Scientist: The target is GTP pyrophosphokinase from Cardinium, possibly just one domain of it. The site is a mostly helical surface, with hydrophobic side chains bordered by acidic residues and a polar loop.

Target sequence: MEVAKLLLEATQDPDTILAGLLHDIVEDTSVTLPQIELMYGNEVTSIVDKITHYNTNGYPWKWDNAAAQNILDACSDILVIQVKLADRLHNMRTLFARKPSDQQRIAQETLAFYIPWGTKHHVPQQWLTEMQQICEKILK

Starting minibinder, 75 residues: MDLDAFLRKVKALLALAQADKAYLEAIIEAIANGDPNAREQLKGPKPPSEYLALTKDLIRDITAFRDLLRRKIAQ

Predicted starting complex, target first:
């Protein structure tokens, strides 16, 4: 829900906002891509499929950050990039509730990959600034 | 953006998630009643109870987003 709220403020494309709501549905529920296509049509389904393909928390790359980063870096779809960066920002906003080792790891990944990646693809500057400020607080 | 059309899409997504919840509950009940094939109906590596918990969280989130959109339309 928080990812969709970020996207609602940043874009006018309802399919991108809906894909932000759905970005974990295929991984986390028994809902399938054919069911999503039947309900929402091919355009929403293609976005969800692309987001699922680039899921850095999914099998097989969830334990290999370099492989995950190479997969994301190959993406040129701005809608997918916006959803992924909105999701990262939401995780950063809730980071203080996680154990300290997760806070350090996520902040380091955000500085090293996600902020440069978002800058390259011209995502909203206010998102990047907020991520940077949270990282600086965590990493001191 | 056409907020009424978008609200209809969000309501349809909520109905899909609610149907998936009912499907998962039926699978869990069938397993509890000794149906040896019930788990095989469910695609994916997670236990049915884990899928159910995640689907309940998704329903909560879609419901809250639907209510947000309804408030924006009413303004």
């Amino acid at each position: 829900m928080e990812v969709a709220k970020l996207l609602l403020e940043a874009t006018q494309d309802p399919d991108t906002i809906l894909a932000g709501l759905l970005h974990d549905i295929v991984e986390d529920t028994s809902v399938t891509l054919p069911q999503i296509e039947l309900m929402y049509g091919n355009e929403v389904t293609s976005i969800v499929d692309k987001i699922t393909h680039y899921n850095t928390n999914g099998y097989p790359w969830k334990w290999d950050n370099a492989a995950a980063q190479n997969i994301l870096d190959a993406c040129s779809d701005i809608l997918v990039i916006q959803v992924k960066l909105a999701d990262r920002l939401h995780n950063m906003r809730t980071l203080f509730a996680r154990k300290p080792s997760d806070q350090q790891r996520i902040a380091q990944e955000t500085l090293a990959f996600y902020i440069p990646w978002g800058t390259k693809h011209h995502v909203p500057q206010q998102w990047l600034t907020e991520m940077q400020q949270i990282c600086e607080k965590i990493l001191k | 953006m056409d907020l009424d059309a978008f609200l209809r899409k969000v309501k349809a997504l909520l109905a899909l998630a609610q149907a998936d919840k009912a499907y998962l509950e039926a699978i869990i009940e069938a397993i509890a009643n000794g149906d040896p094939n019930a788990r095989e109906q469910l695609k994916g590596p997670k236990p049915p109870s884990e899928y159910l918990a995640l689907t309940k969280d998704l329903i909560r989130d879609i419901t809250a987003f639907r209510d947000l959109l309804r408030r924006k339309i009413a303004q």

Colleague: The structures, and whether a change strengthens, weakens or preserves binding, are all computed rather than measured.

Scientist: Each candidate builds on the running best, initially the starting design. Binder F6, in helix 1, rests against target P14, I17 and L18. Is the binder worse after F6W?

Colleague: Yes, it is predicted to bind worse. No reliable pose emerges, but the larger ring may fit this patch poorly.

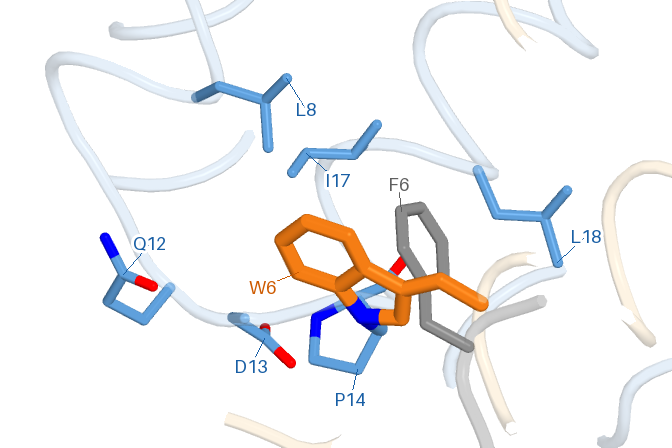
F6W near target P14, I17 and L18, with the old side chain gray, the new one orange and target residues blue. Here and below, any dashes link polar atoms that lie close in one sampled model; some don't hold up in repeat predictions, and the text doesn't count them.

Scientist: In helix 3, T55 grazes target T29, and D61 meets target M1. What do T55K and D61I together mean for binding?

Colleague: Reduced binding is predicted. The pose is uncertain, and neither change can be blamed individually.

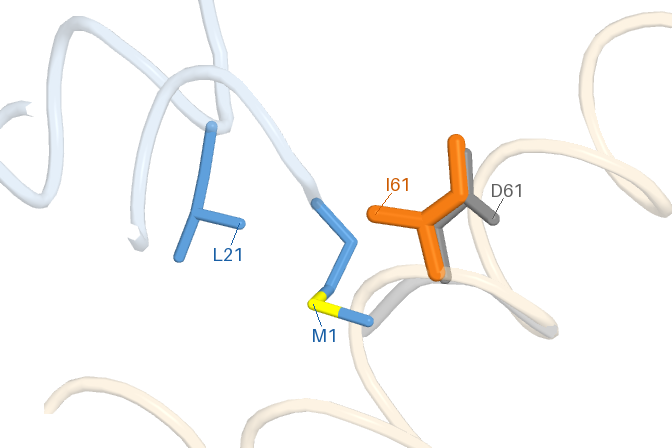
D61I laid onto the earlier design's pose, near target M1 and L21.

Scientist: In helix 1, K9 forms a salt bridge with target D15, touches L18 and Y40, and hydrogen-bonds to Y40 through its backbone. Binder Y23 brushes target S30. Would K9R with Y23F bind any differently?

Colleague: Yes, more strongly in the prediction, making this the running best. R9 keeps the salt bridge and hydrogen bond without the packing, F23 still brushes target S30, and binder A12 loses target M39. These contacts don't explain the gain, and neither change is tested alone.

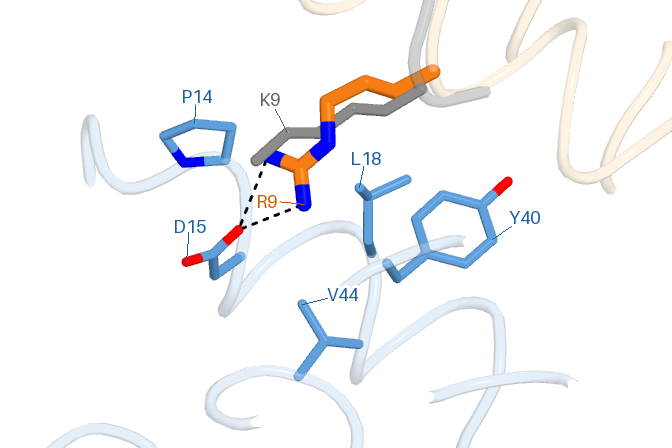
K9R near target D15, L18 and Y40.

Scientist: F65, in helix 3, nestles among target M1, A4, L8, I17 and L21. Is F65Y a worse binder than the running best?

Colleague: Yes, predicted binding is far worse, with no dependable pose. The added hydroxyl is probably costly to bury among nonpolar side chains.

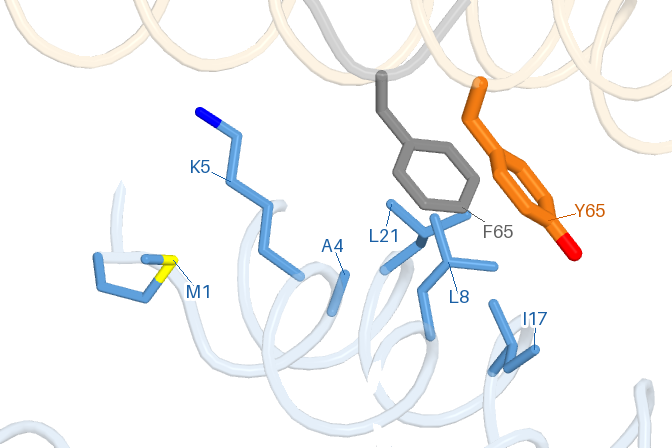
F65Y among target M1, A4, L8, I17 and L21.

Scientist: L54, also in helix 3, lies against target D28. How would you summarise L54R combined with F65W in that nonpolar pocket?

Colleague: Greatly reduced binding is expected. There is no trustworthy pose; tryptophan may overfill the pocket, though the arginine could also contribute.

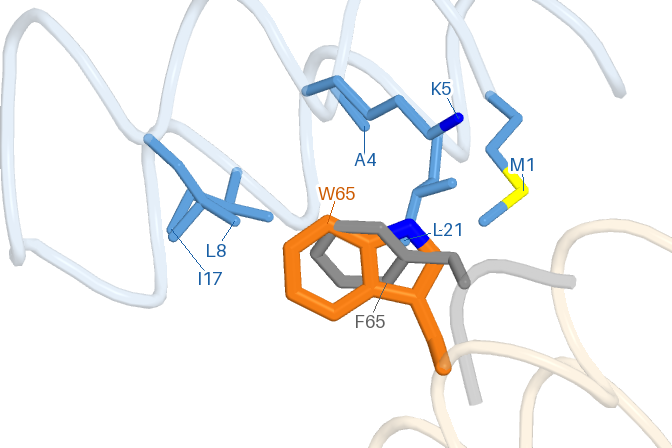
F65W among target M1, A4, L8, I17 and L21.

Scientist: A64, in helix 3, touches target M1. Would A64V alter binding?

Colleague: Yes, it is modelled as binding more weakly. Valine still touches target M1, so the contacts leave the loss unexplained.

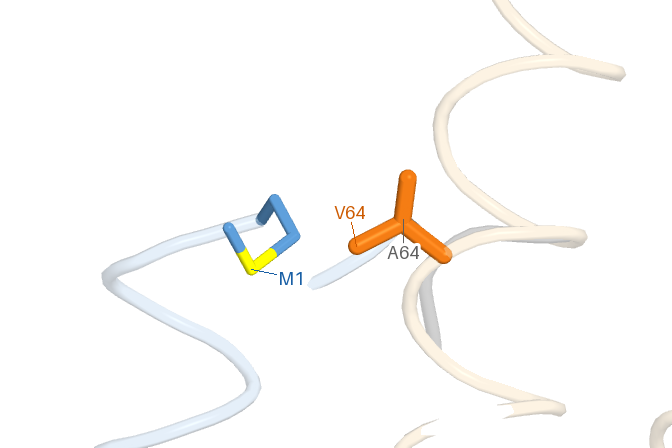
A64V beside target M1, with the old binder laid onto the new pose.

Scientist: Further along helix 3, L68 leans on target K5. Does L68E make a worse binder?

Colleague: Yes, far worse by prediction. Glutamate holds no stable target contact, despite the nearby positive charge. Leucine probably suits the hydrocarbon stretch of that lysine better.

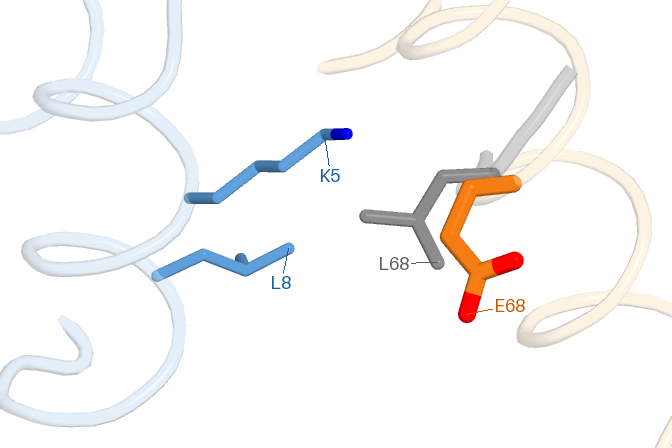
L68E near target K5 and L8.

Scientist: L16, in helix 1, contacts target V31 and M39, while binder D61 meets target M1. What is the consequence of L16M with D61F?

Colleague: Sharply reduced predicted binding. The pose is unresolved, and either the flexible methionine or the bulky ring might disturb the fit.

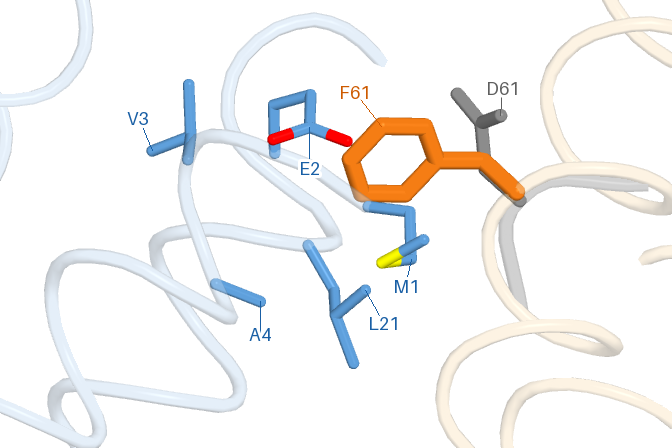
D61F laid onto the earlier design's pose, near target M1, A4 and L21.

Scientist: Would L54F, replacing the leucine against target D28, bind differently from the running best?

Colleague: Yes, more weakly, as computed. The ring still meets target D28, but binder K72 loses target L8. Extra bulk here may shift how helix 3 sits.

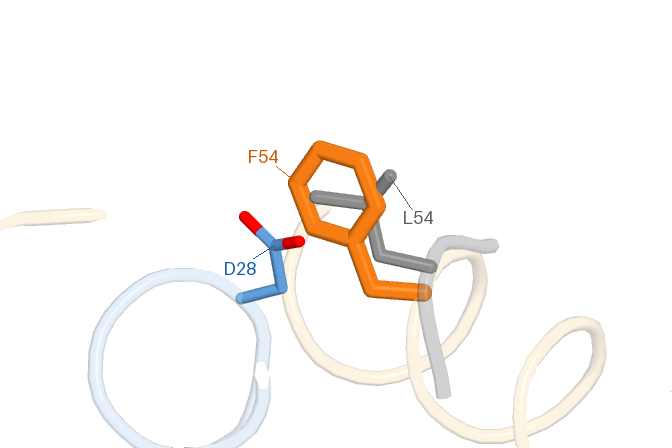
L54F beside target D28.

Scientist: And L54G, removing that side chain from beside target D28: is it worse?

Colleague: No, it is predicted to bind better and becomes the running best. G54 only skims target D28 and T29. However, binder A12 regains target M39, binder L24 reaches target S30, and binder K46 hydrogen-bonds to the backbone of target E27. Removing a greasy group from this acidic edge may let its neighbours settle closer.

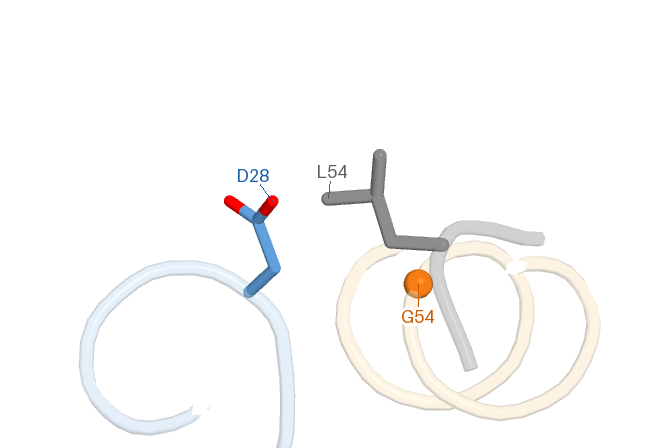
L54G beside target D28.

Scientist: D20, in helix 1, sits against target S30 and V31, hydrogen-bonding to the serine's side chain and backbone. L58, in helix 3, contacts target I25. Sum up D20K with L58Q.

Colleague: Greatly reduced binding is predicted, without a credible pose. Lysine cannot accept aspartate's hydrogen bonds, and glutamine makes a hydrophobic contact polar, so either could be responsible.

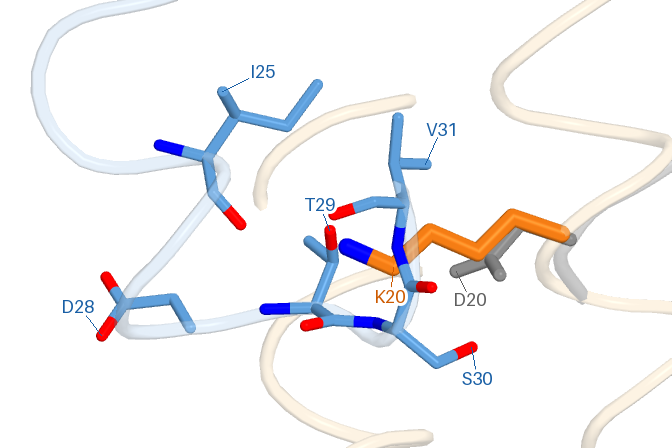
D20K laid onto the earlier design's pose, near target T29, S30 and V31.

Scientist: Y51, in helix 3, lies against target D28 and T29. Would Y51N make a difference?

Colleague: Essentially none to predicted binding, so Y51 stays. Asparagine keeps the contact with target T29 and hydrogen-bonds to the backbone of D28, perhaps offsetting the lost ring.

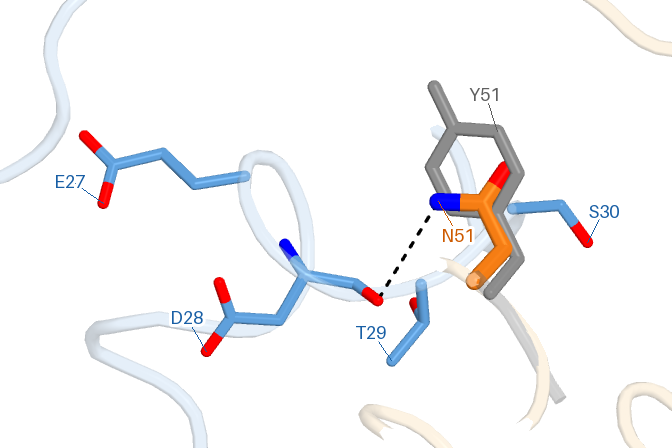
Y51N near target D28 and T29.

Scientist: L24, in helix 1, touches target S30. Is the binder worse after L24F?

Colleague: Yes, it is computed to bind far worse. F24 still touches target S30, binder R9 gains a hydrogen bond to the backbone of target Y40, and binder I62 reaches target L21. But binder A12 and L13 lose target M39 and L21 respectively, and binder D20 loses its bond to the S30 backbone. The ring may unsettle the fit along this loop.

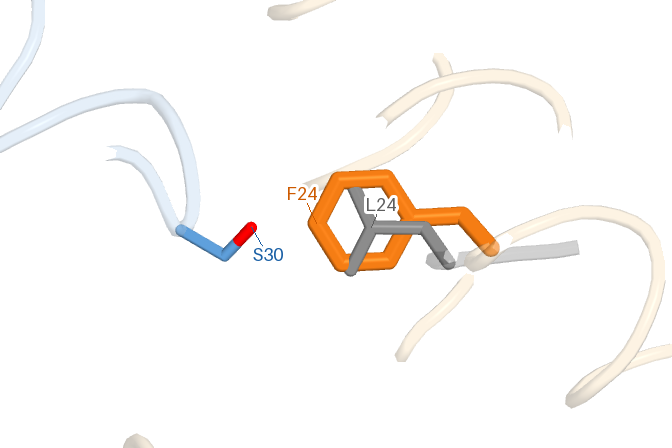
L24F beside target S30.

Scientist: In helix 1, R9 pairs with target D15 and now touches L18 and Y40, while binder L13 contacts target L21, L22 and Y40. Both backbones hydrogen-bond to Y40. What follows from R9I with L13Y?

Colleague: Much weaker predicted binding, and no settled pose. Isoleucine cannot form the salt bridge and tyrosine may crowd the interface, but their effects can't be separated.

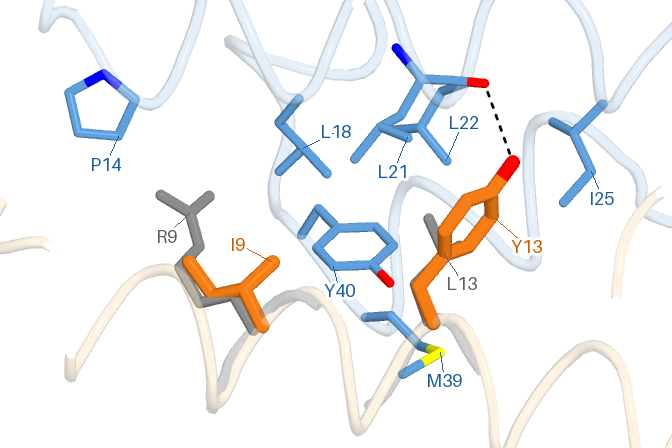
L13Y and R9I near target L18, L21, L22 and Y40.

Scientist: Would L13A, shortening that leucine against target L21, L22 and Y40, change binding?

Colleague: Yes, stronger binding is predicted, and it becomes the running best. A13 gives up the packing but keeps its backbone bond to target Y40. Binder A12 now meets Y40 as R9 loses its packing there, and binder I62 reaches target L21. A small residue may let both helices seat better.

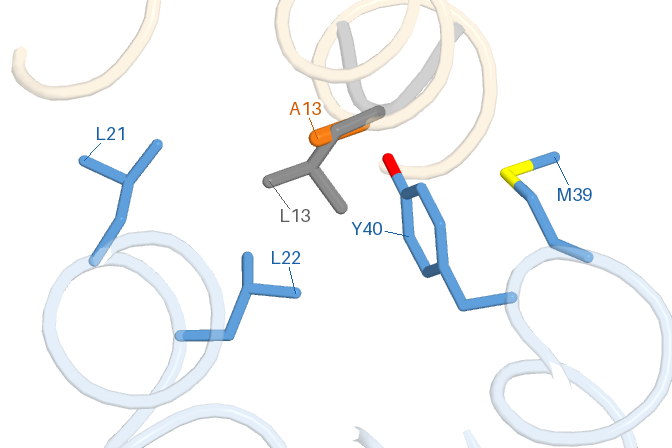
L13A near target L21, L22 and Y40.

Scientist: F23 and L24, in helix 1, both now rest on target S30. Is a candidate with F23I and L24F worse?

Colleague: Yes, predicted binding is far worse. I23 only grazes target S30, F24 touches T29 and S30, and binder V10 gains target L21. Binder A12 loses target M39 and Y40, and binder K72 loses target L8. Its earlier result makes L24F the likelier cause, though F23I may contribute.

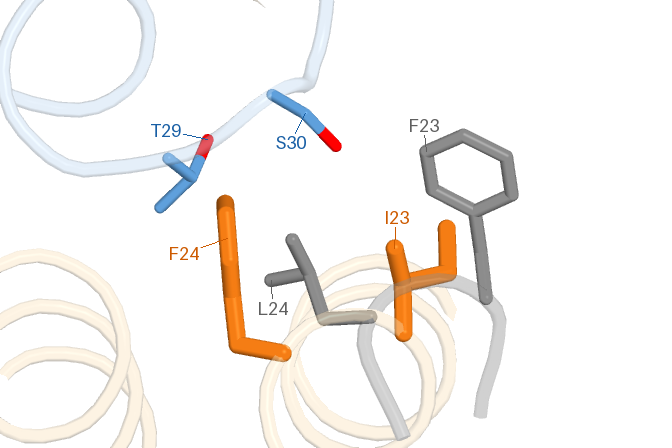
L24F and F23I near target T29 and S30.

Scientist: I62, in helix 3, contacts target L21. How would you sum up I62V?

Colleague: Essentially unaltered binding is expected, so I62 stays. Valine keeps that contact and binder V10 also reaches target L21, suggesting there is room for a small trim.

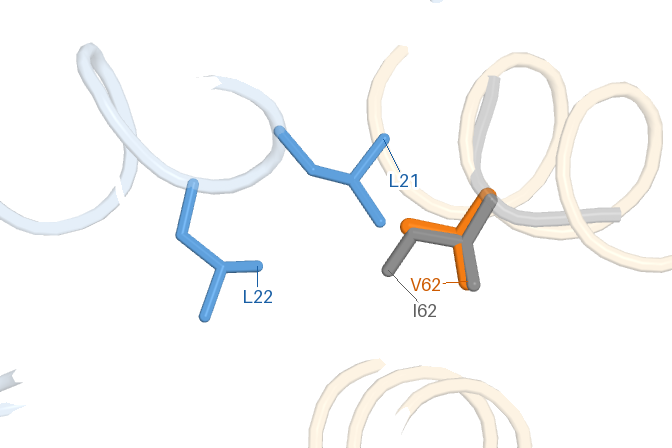
I62V near target L21 and L22.

Scientist: Which candidate is best overall?

Colleague: The one carrying K9R, L13A, Y23F and L54G. It is predicted to bind far better than the start, with a confidently modelled interface.

Final sequence: MDLDAFLRRVKAALALAQADKAFLEAIIEAIANGDPNAREQLKGPKPPSEYLAGTKDLIRDITAFRDLLRRKIAQ

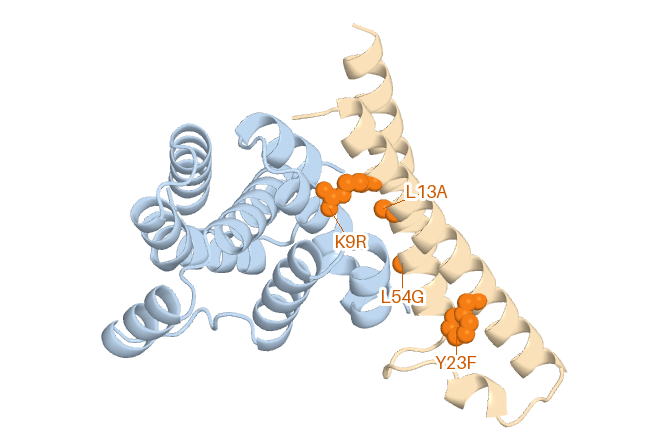
The final complex, with the target pale blue, the binder pale orange and side chains that differ from the start as orange spheres.

Scientist: What does this target want from a binder?

Colleague: The predictions favor a hydrophobic core: binder F6 on target P14, I17 and L18, binder F65 in its nonpolar pocket, and binder L68 along target K5. Binder L16 and L58 extend that packing, though neither is changed alone.

Around the core, they favor complementary polar groups. Binder R9 pairs with target D15, binder D20 hydrogen-bonds to target S30 and V31, and binder K46 forms a salt bridge with target D28. Small residues suit binder positions 13 and 54, while 51 tolerates asparagine and 62 valine.

They disfavor larger side chains at binder positions 6, 24, 54 and 64, a hydroxyl on the ring at 65, and a negative charge at 68.